# Designing a minibinder against a halobacterial PilT domain protein

The surface to be covered on the target, a PilT domain protein from Halobacteria, is mostly helical, with a few loop residues alongside. It mixes aliphatic side chains with charged ones, most of them acidic.

Target sequence: MMFVETDFLLALAKDDDWLQERAVAAVDGYETLETSLVALAEFLAVSDRYEFDRTRAMADLLDIVTVTDEEKQIALKAAKYQDEEGATAFDAVHAATVETKRLRILASDHIYDDLDIDRVALEPPEDERP

The starting design is a helical minibinder of 68 residues: SKERELEEIVAGYKRGMERRSVEEVERAKEALEEALEEGEGYTKVERIRLMYLLKKARRFLEEAAAAQ

Co-folded model of the target and the binder:
């Protein structure tokens, strides 16, 4: 199973995004894609920057991804990631979620590599980037 | 509206899958195919949703056929 976070969700919802082609390919390629309510909340928090219909996009995304639910122990691990590794709050929660659930994360942010999280590159290889 | 048409198609799909009804899922598959062939009026993420649901409908029907 593969965990996705806010940049992935934005890549699907926006009219254009440099991650969009690979995000669409992942929807086709993986049997299940998981995310968290925290990732969805982050998506909502940044959605004001864009012109898509927030409610319609959310309805569409919720049919594409499955929402995970183990929040209590994740919060403690996230605080430790912030204190000990200097991760931002949202990145720390995403890392703690995938660690707790023993998932891989499909993401473009290299911070997950620095945190020893099993990351699958969402970004295209450097030689395929526009 | 295209948004209402989309939600009606999705509702039919979900109903067929919940009931595990081959007939209802077949009808939903055909509606999904027609919506994707027309294409106009849907946002990109709506088309991705339709494509994803179509993939799941096809898998269900293939598995049902193999179980005969």

All structures and changes in binding described here come from computation, not measurement. Each step makes one or more substitutions in the best design so far, called the reference. The first reference is the starting design, which cannot be placed on the target with confidence.

Step 1. Swapped into the reference together, I48L and Y52L are predicted to impair binding to the target. Both lie in the binder's third helix, where one shifts a side-chain branch and the other removes an aromatic ring. Neither design has a reliable placement, so contacts cannot explain the decline. The starting design remains the reference.

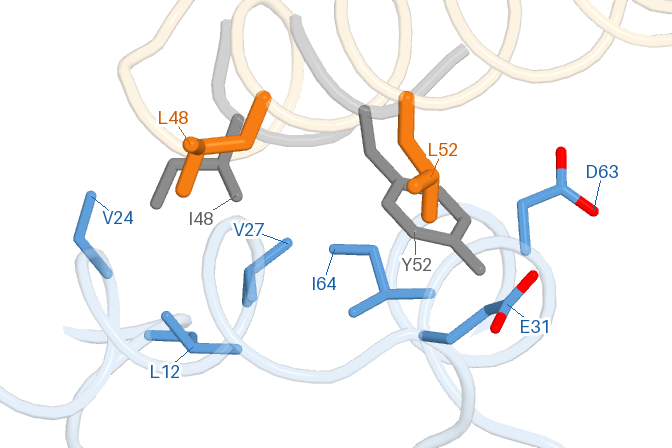
I48L and Y52L, with old side chains in gray, new ones in orange, and target residues L12, V24, V27, E31, D63 and I64 in blue. The close-ups each come from a single predicted structure, whose polar contacts are dashed; the text counts only contacts that most of the models share.

Step 2. According to the structural model, E46D greatly increases binding. The binder now has a well-defined position, in which D46, on helix 3, forms a salt bridge with target R56 and a backbone hydrogen bond to target D60. Aspartate keeps the charge of glutamate but is one methylene shorter, which may hold the carboxylate at a better distance from R56, despite the like charge of D60 nearby. E46D is carried forward.

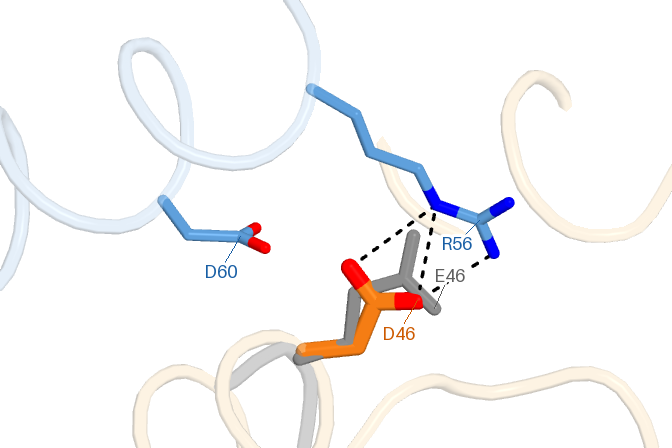
E46D beside target R56 and D60.

Step 3. In the R59M variant, predicted recognition of the target is better. The arginine, farther along helix 3, only grazes target E31, and the uncharged methionine makes no lasting contact with the target. The contacts therefore do not account for the gain. R59M joins E46D in the reference.

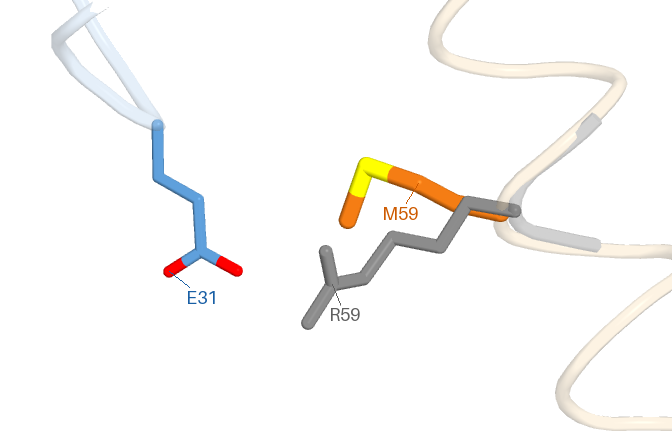
R59M with target E31.

Step 4. Introduced into the reference, Y42E is expected to impair binding severely. Tyrosine and glutamate alike merely brush target R56 from this binder loop. Elsewhere, binder K55 gains a salt bridge with target D28, and binder E7 is no longer near the like charge of target D60. Both shifts look favorable, leaving the loss unexplained. Y42 stays.

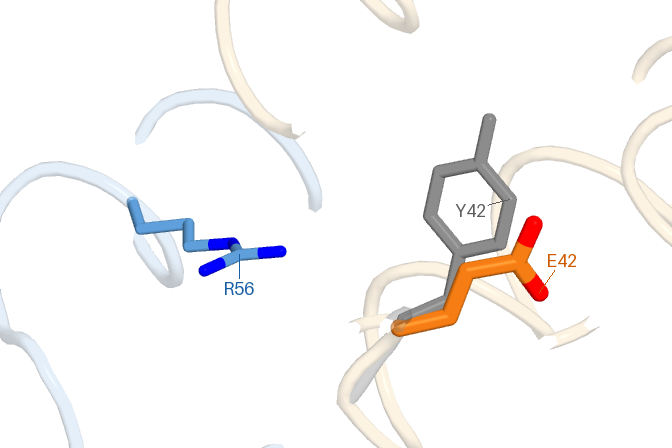
Y42E with target R56.

Step 5. In the model, E3N leaves binding essentially unaffected. Binder E3, in helix 1, rests against target R56 close to the negative charge of target D53. Asparagine keeps the contact and removes the like-charge pairing, while binder T43 loses its own contact with R56. These effects may cancel, or each may matter little. The reference is unchanged.

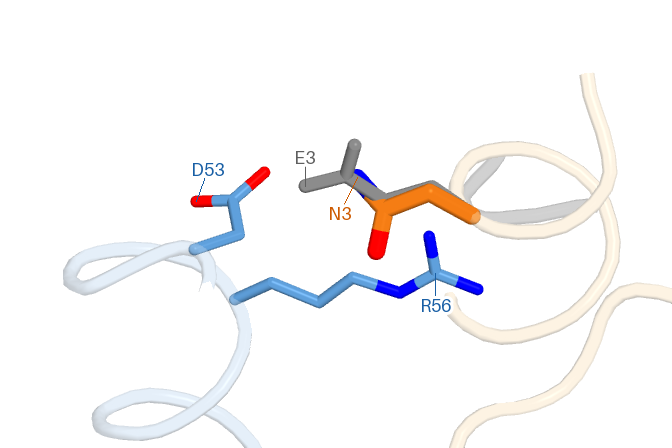
E3N alongside target D53 and R56.

Step 6. For the V45A variant, computed recognition of the target is far poorer. Binder V45, in helix 3, nestles among target L12, A13, A57, D60 and L61, and with alanine the binder has no dependable placement. Removing two methyl groups probably leaves this largely nonpolar patch underfilled. V45 is retained.

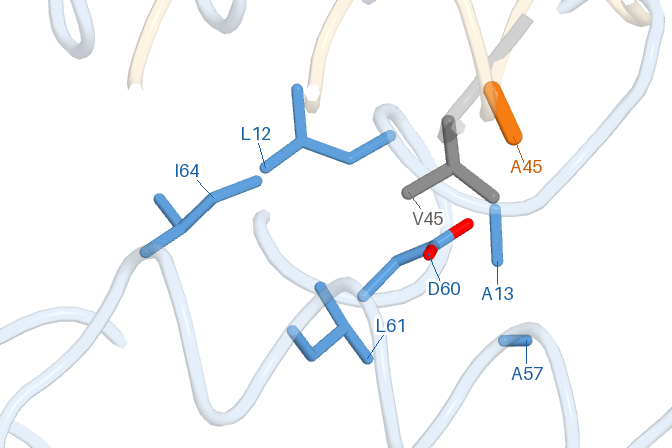
V45A among target L12, A13, A57, D60, L61 and I64.

Step 7. Placed in the reference, Y52Q is predicted to weaken binding sharply. The tyrosine on helix 3 lies against target V27, D63 and I64, whereas the glutamine variant cannot be positioned reliably. A flexible, polar amide is likely a poor replacement for a broad ring that covers hydrophobic side chains. Y52 stays.

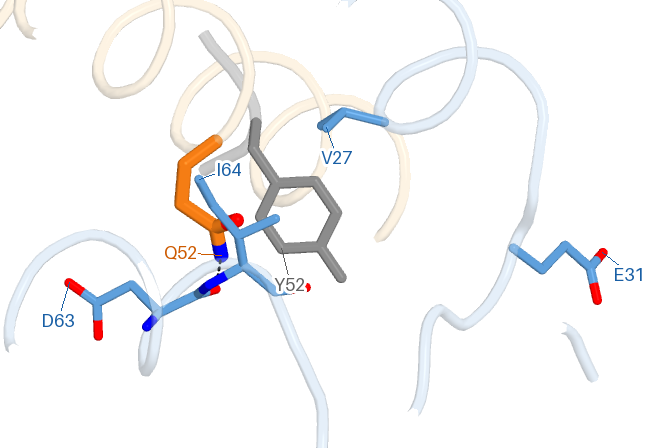
Y52Q with target V27, E31, D63 and I64.

Step 8. According to the model, E3D and D46E together greatly decrease binding. In the reference both positions touch target R56, but in the variant the whole arrangement is uncertain. Both charges are preserved, which points to side-chain length. Undoing step 2 could be enough to explain the loss, although a contribution from E3D cannot be excluded. Neither substitution is kept.

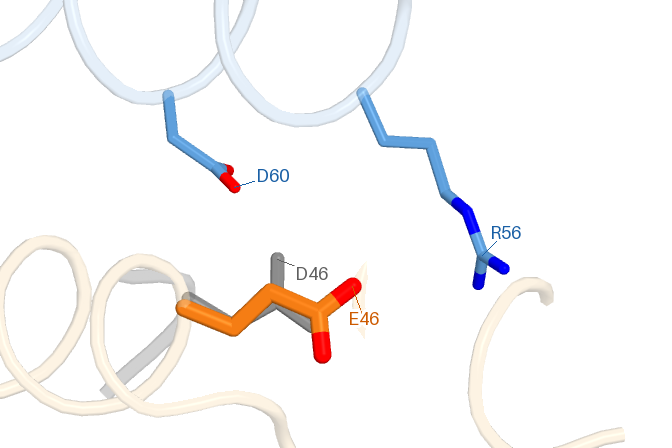
D46E beside target R56 and D60.

Step 9. In the D46H variant, predicted recognition is much poorer. Aspartate pairs with target R56, and with histidine no trustworthy complex emerges. A bulkier, mostly neutral ring should ease any repulsion from target D60, but it cannot supply the salt bridge. Taken with the glutamate result, this suggests that the position needs both negative charge and short reach. D46 remains.

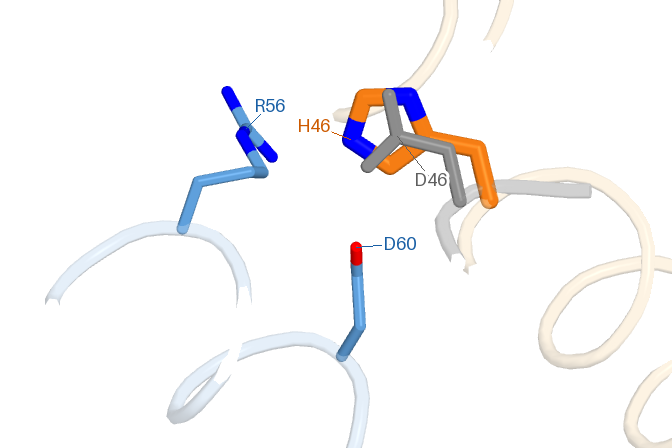
D46H beside target R56 and D60.

Step 10. Swapped in as a pair, K44R and V45H are expected to impair binding heavily. Binder K44, early in helix 3, engages target D15, D16 and Q20, while V45 occupies the patch around target L12 and A57. The variant's position on the target is unresolved. Histidine may be too large and polar for the valine's place, but this step alone cannot separate the substitutions. Both are discarded.

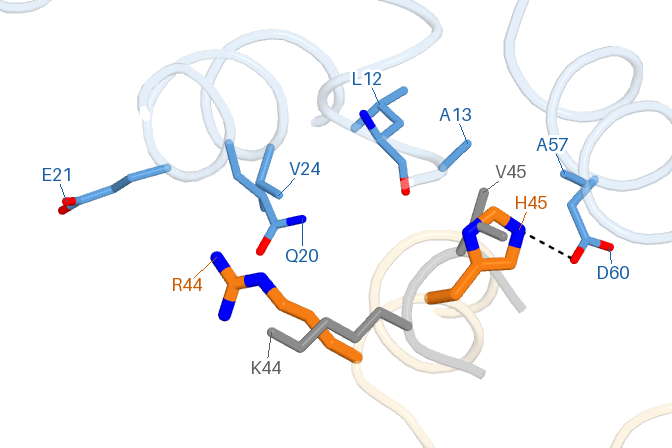
V45H and K44R with target L12, A13, Q20, E21, V24, A57 and D60.

Step 11. The model indicates that G41P strongly decreases binding. This binder loop residue keeps its backbone hydrogen bond to target R56. Elsewhere, binder K44 loses its hydrogen bond to target Q20, and binder E7 is no longer close to target D60. These modest changes hardly explain so large a drop; proline may restrict a loop that relies on the backbone freedom of glycine. G41 stays.

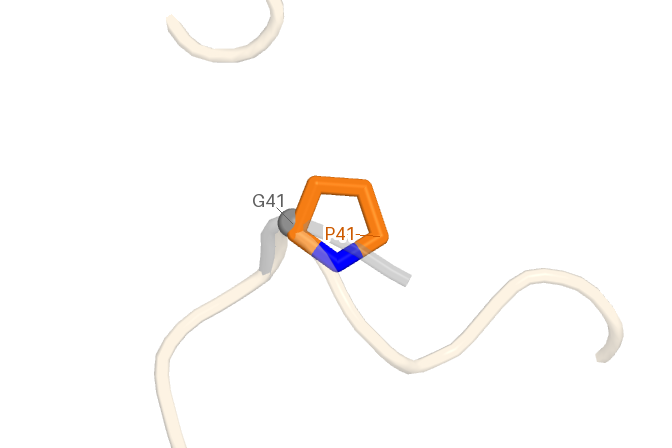
G41P, with no target residue near enough to be drawn.

Step 12. In the K44R variant, computed recognition is about the same. Lysine touches target D15, hydrogen bonds to its backbone and to target Q20, and forms a salt bridge with target D16. Arginine instead bonds to the backbone of target K14 and leans on Q20, while binder V45 loses contact with target L12. The site seems to accept either long, positive side chain, which makes V45H the likelier cause of the loss in step 10. The reference keeps K44.

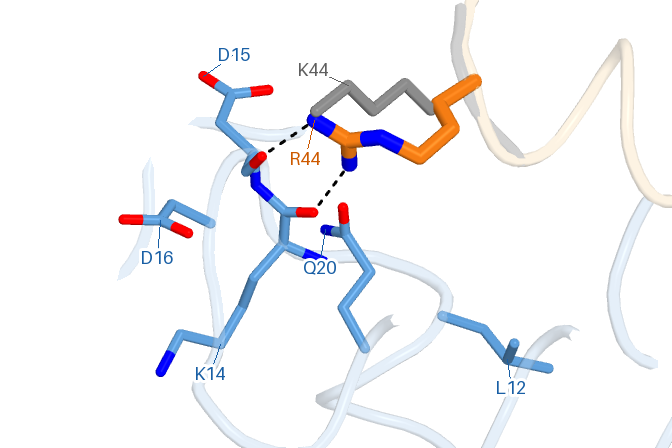
K44R with target L12, K14, D15, D16 and Q20.

Step 13. Made together in the reference, K14S and K55E are predicted to impair binding severely. Binder K14, in helix 1, forms a salt bridge with target D63, and binder K55, in helix 3, hydrogen bonds to the backbone of target V27 and D28. The variant has no credible placement. Losing two positive charges and adding a negative one plausibly suits this acidic surface poorly, though each substitution's share is unknown. Both lysines stay.

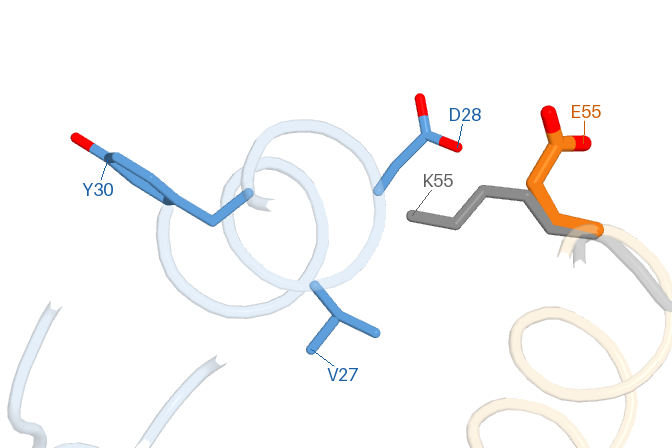
K55E, with the variant laid onto the earlier design's pose, near target V27, D28 and Y30.

Step 14. According to the structural model, V45A combined with D46R greatly decreases binding. The reference's nonpolar contacts around target L12 and its salt bridge with target R56 give way to an uncertain complex. Arginine might repel R56, but V45A is already very damaging alone in step 6, so little can be concluded about D46R. Neither is carried forward.

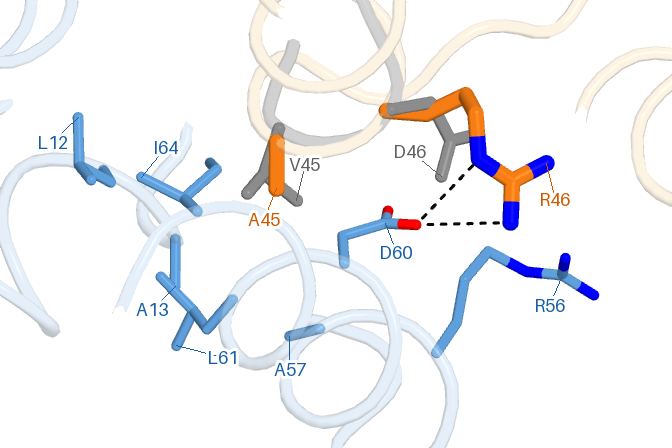
V45A and D46R with target L12, A13, R56, A57, D60, L61 and I64.

Step 15. With K55H, predicted recognition of the target is far poorer. The lysine reaches the backbone of target V27 and D28, near the end of a helix where carbonyl oxygens tend to be available. The histidine variant cannot be placed with assurance, perhaps because its shorter, largely uncharged side chain serves those oxygens less well. K55 is retained.

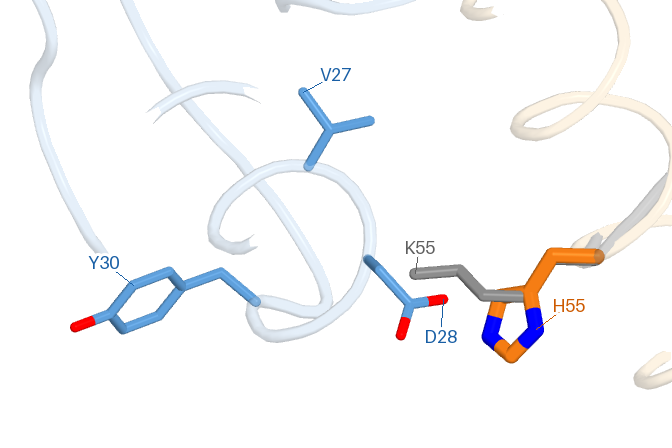
K55H, with the variant superimposed on the earlier design's pose, near target V27, D28 and Y30.

Step 16. Put into the reference, K55Q is expected to impair binding greatly. Where lysine bonds to the backbone of target V27 and D28, glutamine leaves the binder's position in doubt. Because glutamine and histidine can both donate hydrogen bonds, that ability alone appears insufficient. Lysine's charge, its reach or both probably matter, and K55 stays.

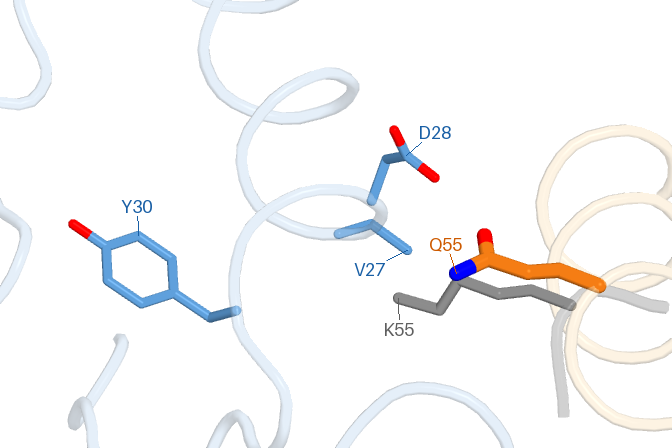
K55Q near target V27, D28 and Y30.

Step 17. In the model, K2A and I48V together increase binding. Binder position 2, in helix 1, only skims target R56 before and after, and V48 sits against target V24, V27 and I64 just as isoleucine does. Alanine may relieve slight repulsion from R56, or the smaller valine may fit more comfortably, but the unchanged contacts do not say which substitution helps. Both are carried forward.

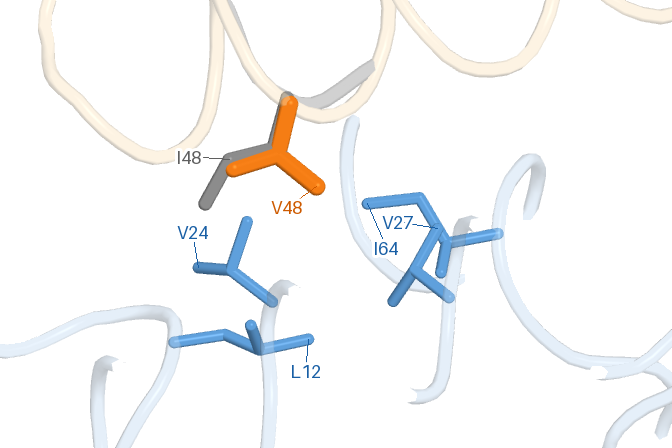
I48V among target L12, V24, V27 and I64.

The best design overall carries K2A, E46D, I48V and R59M. It is predicted to bind far better than the starting design, and its interface is modelled with confidence.

Final sequence: SAERELEEIVAGYKRGMERRSVEEVERAKEALEEALEEGEGYTKVDRVRLMYLLKKARMFLEEAAAAQ

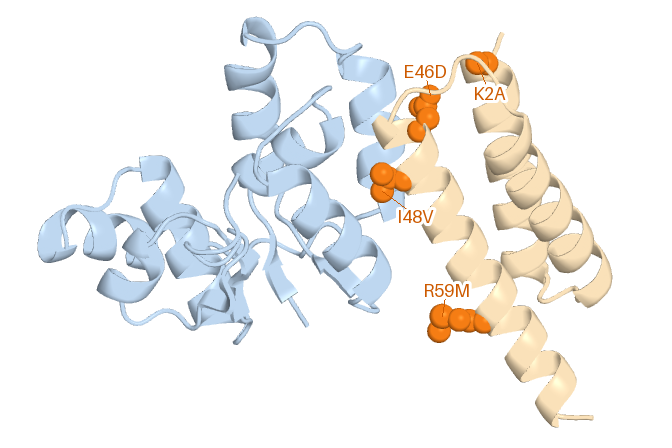
The whole final complex, with the target in pale blue, the binder in pale orange, and side chains that differ from the start as orange spheres.

The predictions favor a binder that lays helix 3 across the target's nonpolar residues. Binder V45 meets target L12, A13 and A57, V48 meets target V24, V27 and I64, and the ring of Y52 covers target V27 and I64. Compact, branched side chains suit positions 45 and 48, and an aromatic one suits 52. Alanine at 45, glutamine at 52 and paired leucines at 48 and 52 are disfavored, as histidine at 45 probably is.

Around this core, the predictions favor a short acid at binder position 46, facing target R56, and positive side chains facing the target's acids and backbone. Binder K55 reaches the backbone of target V27 and D28, and neither histidine nor glutamine replaces it, whereas position 44 accepts lysine or arginine. Binder K14 pairs with target D63, and binder R49 with target D60 and D63, although neither is tested alone. Binder position 3 tolerates asparagine. The remaining substitutions to avoid are glutamate or histidine at 46 and, in the loop before helix 3, proline at 41 or glutamate at 42, where the predicted cost is large despite limited contact with the target.